The target was a carboxymuconolactone decarboxylase family protein, or possibly one domain of it. Its binding site was largely helical, with a hydrophobic center bordered by charged side chains. The binder was a 68-residue minibinder with three helices. Every structure and outcome described here was computed, and none was measured.

Target sequence: MNDAMKIVDETLDAICPFDSKTEELLKFALSIKARSAPCVRKHFKGAKKEGASDEEIAYVFALTMRESAGADDCWTHSVIKDCIEETGGSAGPDCDVETKTDCCGSEPEPATVETDASCCGGSC

Starting binder sequence: SSFGAYKEAAEELIETIEKFAKEMGLSEATADFALEVAEELIESGSLSLEEIAYFKDLAELMIELKNQ

The predicted pose of the binder on its target:
């Protein structure tokens, strides 16, 4: 880890407005989104050490599933913008997740949508 | 086909979440909440096949960590 990352880490620790349990749960959630198994293990254990309940862990699990779907929505946003320009200015269901979901039981173009997208359906 | 693979993966995720809830000792309310979130995202098509597999693996990891 370079010196810049160490400085950032020390700054974040010094100014954290949350208690230690909440900080570890946030880091756990971020590790899940970063797809880092070592960090997930670290912050799961850290959260439990700081007193996180199994129910708080389960909440983070559910929250990260929901926010993964939201990340897909954000990615599909540019596709919807193109559709808006074509259809006269409404982000319509025409580019919606539901179309992608229904059509899809099949994947939309594989190279274009390695991730799912909620705005064009959580799919698109 | 990919829709068959999606349905099978979704069923496996749901089963794994049920196991996760049992192994973690979650209250019925929390277990129901976790399942409802997953089911809604699956039914709306909001999770990709890759995401479904990832969250299944994550639930398995958390069961493993709980048992350590």
């Amino acid at each position: 880890m370079n010196d810049a990352m160490k400085i950032v880490d020390e700054t974040l620790d010094a100014i954290c407005p949350f208690d230690s349990k909440t900080e570890e749960l946030l880091k756990f959630a971020l590790s899940i989104k970063a797809r880092s198994a070592p960090c997930v293990r670290k912050h799961f254990k850290g959260a439990k050490k700081e007193g996180a309940s199994d129910e708080e862990i389960a909440y983070v699990f559910a929250l990260t599933m929901r926010e993964s779907a939201g990340a897909d929505d954000c990615w599909t946003h540019s596709v919807i913008k193109d559709c808006i320009e074509e259809t006269g200015g409404s982000a319509g269901p025409d580019c919606d997740v539901e179309t992608k979901t229904d059509c899809c039981g099949s994947e939309p173009e594989p190279a274009t949508v390695e991730t799912d997208a909620s705005c064009c359906g959580g799919s698109c | 086909s990919s829709f068959g693979a999606y349905k099978e993966a979704a069923e496996e995720l749901i089963e794994t979440i049920e196991k996760f809830a049992k192994e973690m000792g979650l209250s019925e309310a929390t277990a129901d909440f976790a399942l409802e979130v997953a089911e809604e995202l699956i039914e709306s098509g909001s999770l990709s096949l890759e995401e479904i597999a990832y969250f299944k693996d994550l639930a398995e990891l958390m069961i493993e960590l709980k048992n350590q």

The center of the site included target I32, A58, F61, A62 and M65. Around it lay the target's basic R35 and R41 and acidic D54, E55 and D72. Each trial was made on the working design, the best so far, and compared with it.

## Trial 1

E50R+L58K+L61M caused a large predicted loss and was discarded. Binder E50 had formed a salt bridge with target R35, whereas arginine put like charges together. Binder L58 had packed against target I32 and F61, which lysine only grazed. Methionine kept the contacts of binder L61, and the pose shifted. Placing a charge on the hydrophobic center was a plausible cause, though it was not isolated.

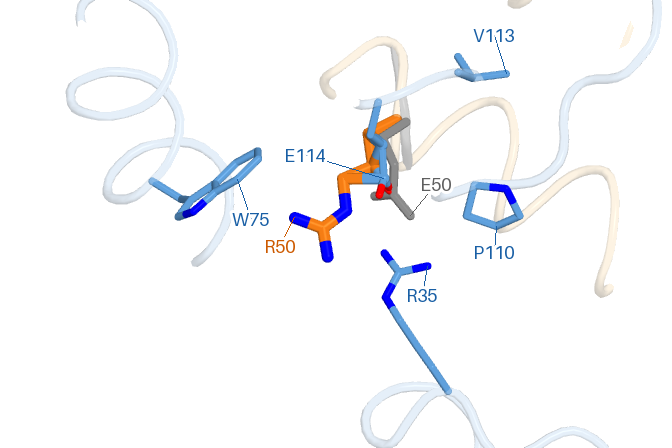
E50R near target R35, with the old binder overlaid on the new pose (old side chain gray, new orange, target residues blue). Here and below, any dashes link polar atoms that lie close in one sampled model; a bond that most other predictions lack is treated as absent in the text.

## Trial 2

F3T+L41Y+E64W was predicted to be strongly deleterious. Binder L41 had rested on target M65 and R66, and binder E64 had paired with target R41, while binder F3 had no stable contact. The variant could not be placed reliably on the target, so any crowding by the new aromatic rings remained conjecture.

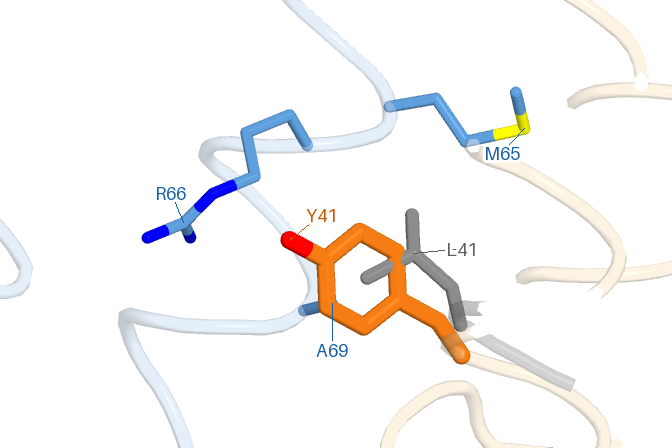
L41Y with target M65, R66 and A69.

## Trial 3

With F3Y+F20M+F55H, predicted affinity increased, and the variant became the working design. Binder F55 had made only packing contacts. Histidine kept those with target T64 and M65, gave up I32 and F61, and hydrogen-bonded to S68. Binder residue 20 switched from target A58 to F61, while Y3 made no lasting contact. A ring that can hydrogen-bond may suit this partly polar spot, but the replacements shared the credit.

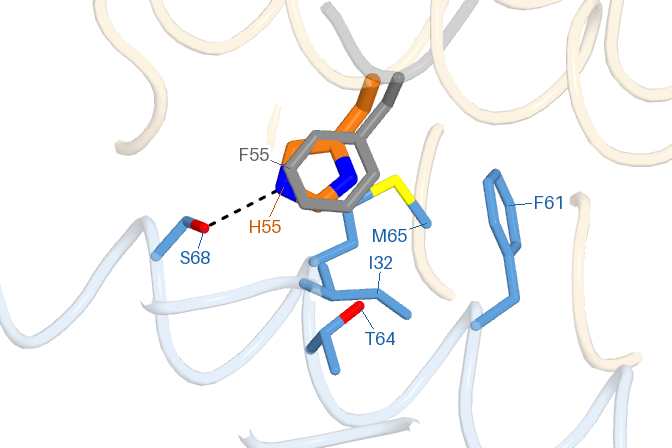
F55H among target I32, F61, T64, M65 and S68.

## Trial 4

Predicted binding was sharply reduced by L47Y+A59S+L65T. Binder A59 had packed against target F61, which serine scarcely reached. Tyrosine at binder position 47 traded packing on target S68 for packing and a backbone hydrogen bond at M65. Threonine at binder position 65 still touched target R41 and F44. The pose moved, and polar groups beside the hydrophobic center may have been costly.

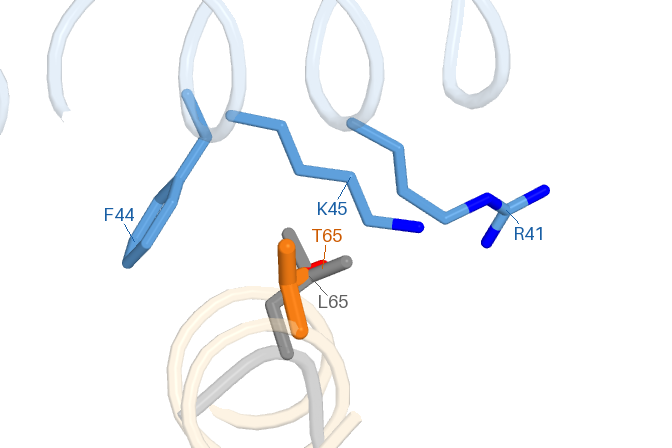
L65T beside target R41, F44 and K45.

## Trial 5

G45F was predicted to be neutral and was not kept. Neither glycine nor phenylalanine at this binder loop position made a stable target contact, so the added ring apparently buried no useful surface.

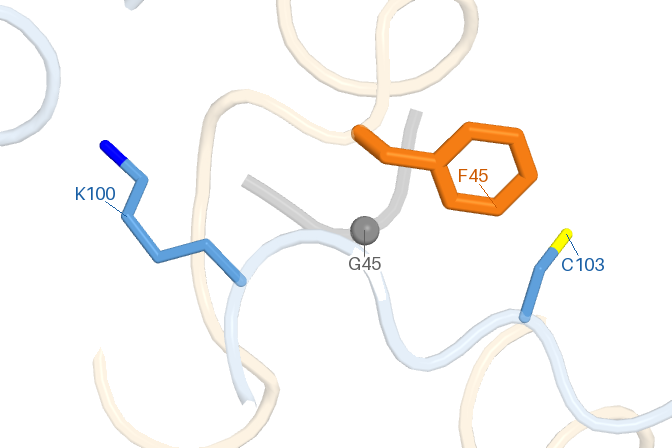
G45F with target K100 and C103.

## Trial 6

I17N+T30K+G45E+E51K produced a large predicted loss. Binder K30 and K51 formed new salt bridges with target E55 and D72, respectively, and E45 stayed clear of the target. However, asparagine lost the contact of binder I17 with target M65, and binder F33 left target Y59 and A62. The lost hydrophobic packing may have outweighed the exposed ion pairs.

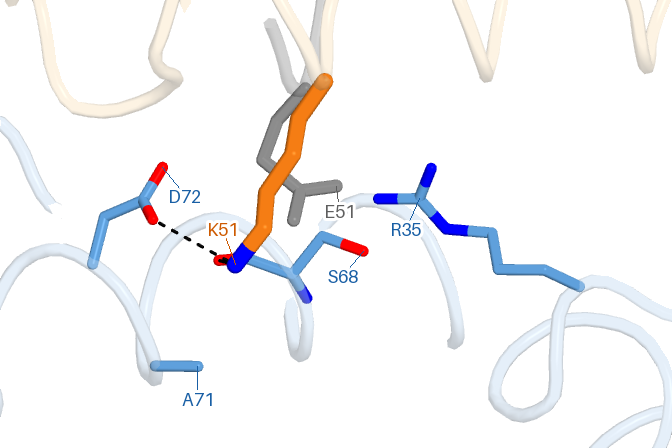
E51K near target R35, S68 and D72.

## Trial 7

Predicted binding was essentially unchanged by E50K, and the working design stood. Binder E50 had paired with target R35, whereas lysine had no regular partner. That salt bridge therefore seemed dispensable, which suggested that its loss alone did not explain trial 1.

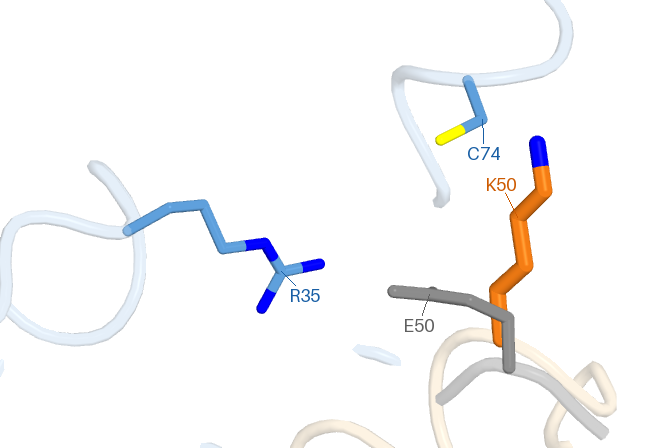
E50K with target R35 and C74.

## Trial 8

E51S was predicted to be beneficial and was carried forward. Binder E51 had paired with target R35 and hydrogen-bonded to S68, but it also lay close to the like-charged D72. Serine hydrogen-bonded to D72 instead. The pose shifted, and binder S48 gained packing and a backbone hydrogen bond with the same aspartate.

This single replacement probably helped by exchanging repulsion for a close polar fit. Lysine had also removed the repulsion in trial 6, but its longer side chain or the accompanying replacements could have masked any benefit.

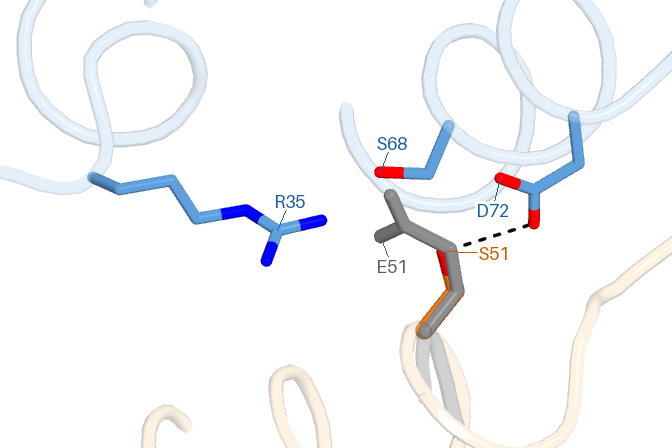
E51S near target R35, S68 and D72, with the old binder overlaid on the new pose.

## Trial 9

Predicted affinity decreased steeply with L41A+L47K+L65E. Binder L41 and L47 had together covered target M65, S68 and A69, which alanine and lysine touched only lightly. Binder E65 added a salt bridge to target R41, but the pose changed and binder S48 lost its hydrogen bonds to target D72. The two leucines may have supported the loop that engaged this aspartate.

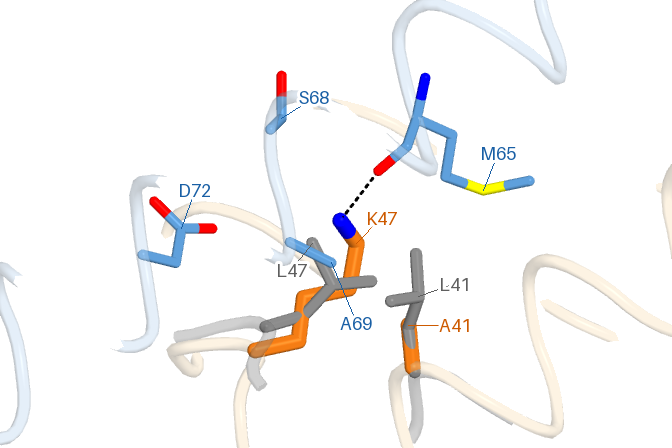
L47K+L41A near target M65, S68, A69 and D72, with the old binder overlaid on the new pose.

## Trial 10

K66A was predicted to be harmless but was not adopted. Binder K66 had paired with target D54 while lying near the like-charged K48, and alanine removed both interactions, whose effects may have cancelled. A shift in pose also broke the backbone hydrogen bond from binder S27 to target E55, at no evident cost.

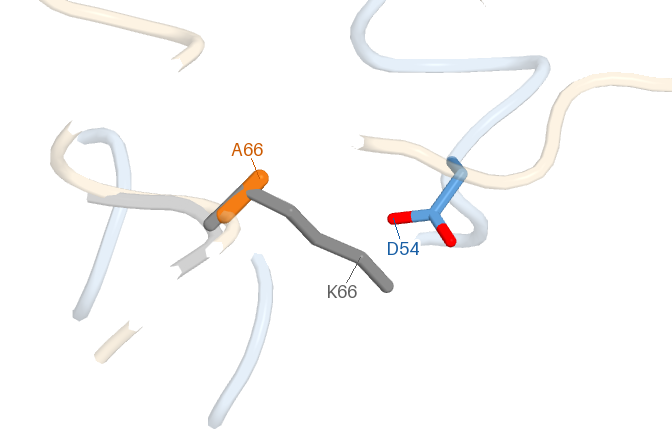
K66A with target D54.

## Trial 11

A large predicted loss followed S48N+Y54Q+Q68Y. Binder N48 preserved the hydrogen bonds to target D72, and binder position 68 lost only glancing contacts. Glutamine retained the hydrogen bond from binder Y54 to the backbone of target I32 but lost the packing against that residue. Binder M24 also left target I57. The tyrosine ring may thus have mattered, although these modest changes did not fully explain the size of the loss.

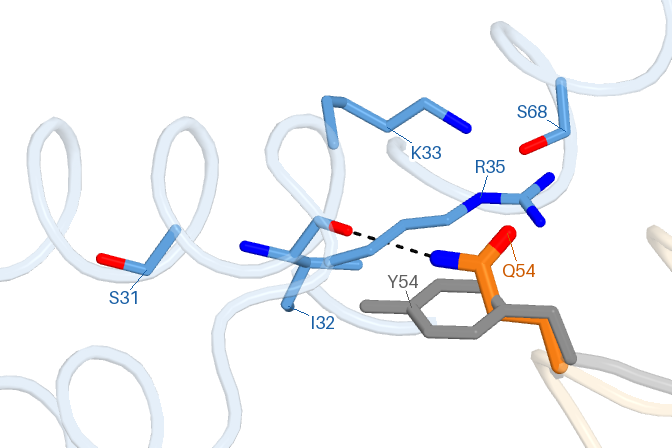
Y54Q near target I32 and R35.

## Trial 12

Y6W+L26F+L47W+L61A was predicted to be harmful. Alanine removed the packing of binder L61 on target V40 and R41. Binder position 6 lost contact with target I84, and position 26 with target E55. Binder W47 reached target M65 and hydrogen-bonded to S68, in an altered pose. The larger rings apparently did not compensate for the packing lost elsewhere.

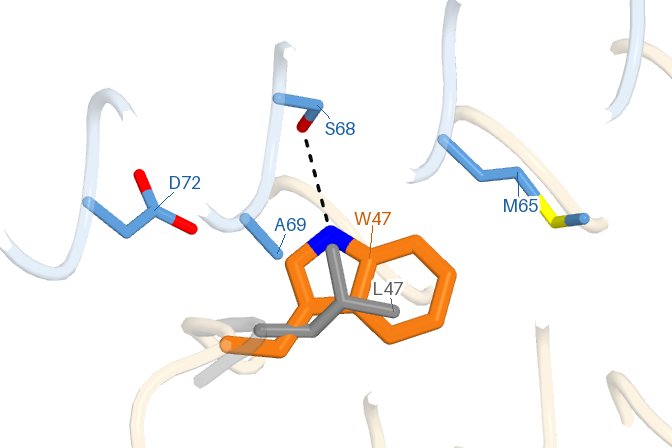
L47W beside target M65, S68, A69 and D72.

## Trial 13

With Y3W+V37W+E64N+L65D, predicted binding was greatly reduced. Binder V37 had fitted against target A62 and M65, whereas tryptophan lay against R66 in a shifted pose, suggesting that it was too large. Binder N64 lacked the salt bridge to target R41, and binder D65 kept only target F44. Binder position 3 also lost a contact it had by then made with target T87.

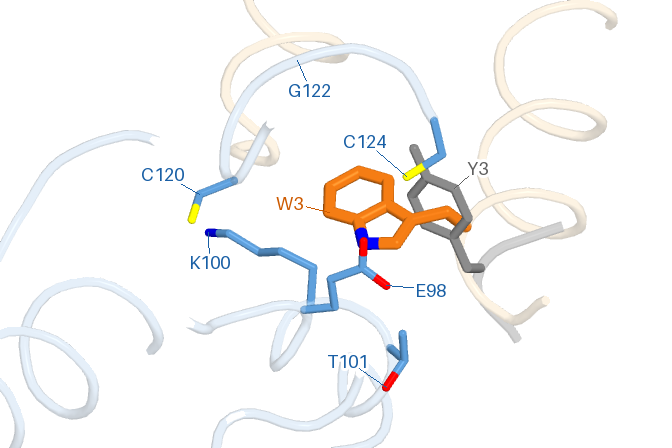
Y3W with target E98, K100 and T101, and the old binder overlaid on the new pose.

## Trial 14

G4A+A34V+E39R+E50D gave a predicted gain and became the working design. Binder A34 had only brushed target A62 and M65, whereas valine packed against A58 and F61. Binder D50 maintained the salt bridge to target R35, and positions 4 and 39 remained outside the interface. Better filling of the hydrophobic center was the likeliest explanation, though A34V was not tested alone.

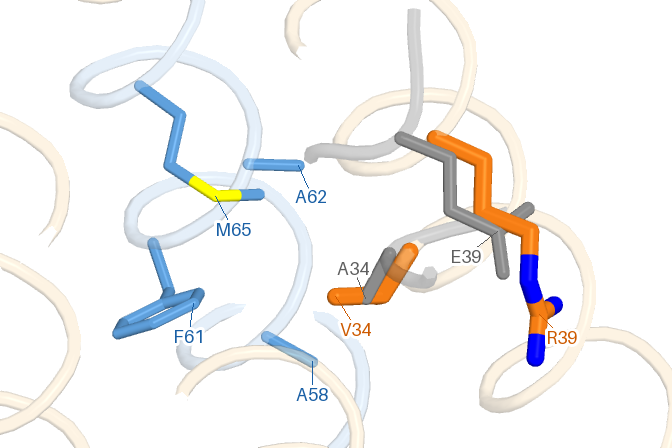
A34V+E39R with target A58, F61, A62 and M65.

## Trial 15

Predicted affinity decreased with T30K+E64D+L65F. The shorter aspartate lost the salt bridge from binder E64 to target R41, and binder K30 touched target E55 without forming one. Binder F65 added packing on target V40, but binder L61 lost target R41 and binder V34 lost target F61. The reach of glutamate may have mattered as well as its charge.

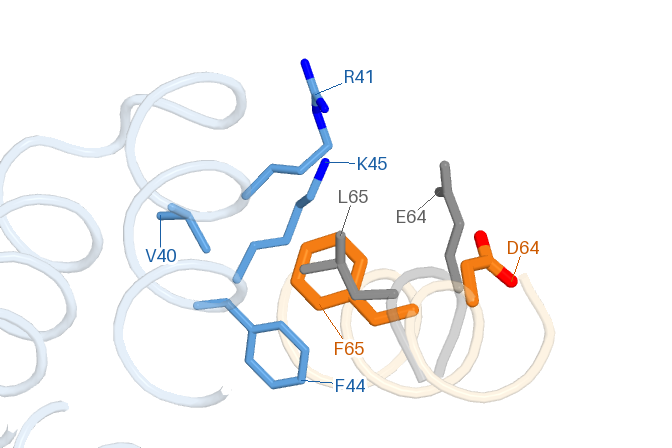
L65F+E64D beside target V40, R41, F44 and K45.

## Trial 16

S1M was predicted to be neutral and was not retained. The binder's first residue made no consistent target contact as either serine or methionine.

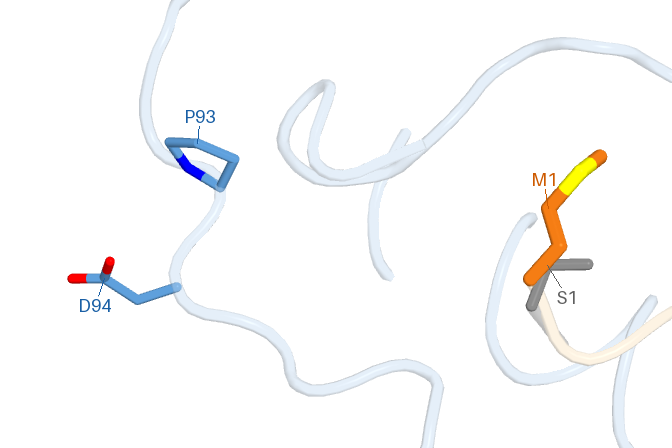
S1M with target P93 and D94.

## The final design

The best design came from trial 14 and carried F3Y+G4A+F20M+A34V+E39R+E50D+E51S+F55H. Its predicted binding was greatly improved over the start, and its interface was modelled with confidence.

Final binder sequence: SSYAAYKEAAEELIETIEKMAKEMGLSEATADFVLEVARELIESGSLSLDSIAYHKDLAELMIELKNQ

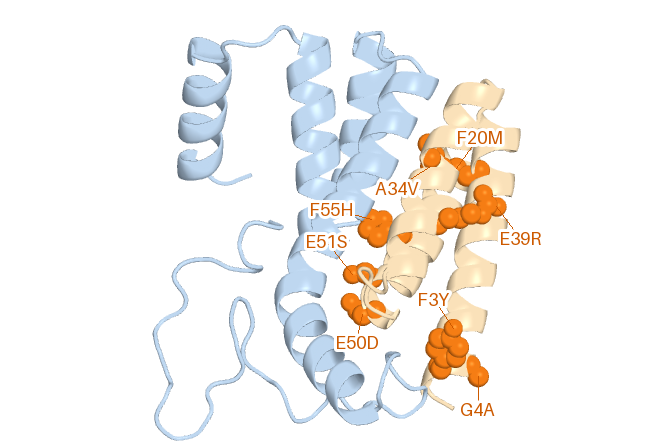
The final complex, with the target pale blue, the binder pale orange and side chains that differ from the start shown as orange spheres.

The predictions favored close hydrophobic coverage of target F61, M65 and their neighbors. Binder I17, M20, V34, V37, L41, L47, L58 and A59 supplied it with small or medium nonpolar side chains. Binder L61, M62 and L65 extended it toward target V40, R41 and F44, and Y54 offered target I32 both a ring and a hydrogen bond. Variants that put charged or polar groups or much larger rings into this packing, or cut leucines back to alanine, generally fared worse, although always with several replacements at once.

At the rim, the predictions favored neutral hydrogen-bond donors: serine at binder positions 48 and 51 for target D72 and, less certainly, histidine at 55 for target S68. The clearest single lesson was to avoid an acidic residue at binder position 51, beside target D72. Glutamate at binder position 64 appeared worth keeping for target R41, whereas the salt bridges from binder positions 50 and 66 were each dispensable. New salt bridges did not rescue variants that had lost central packing, and hydrophobic side chains added outside the interface brought no predicted gain.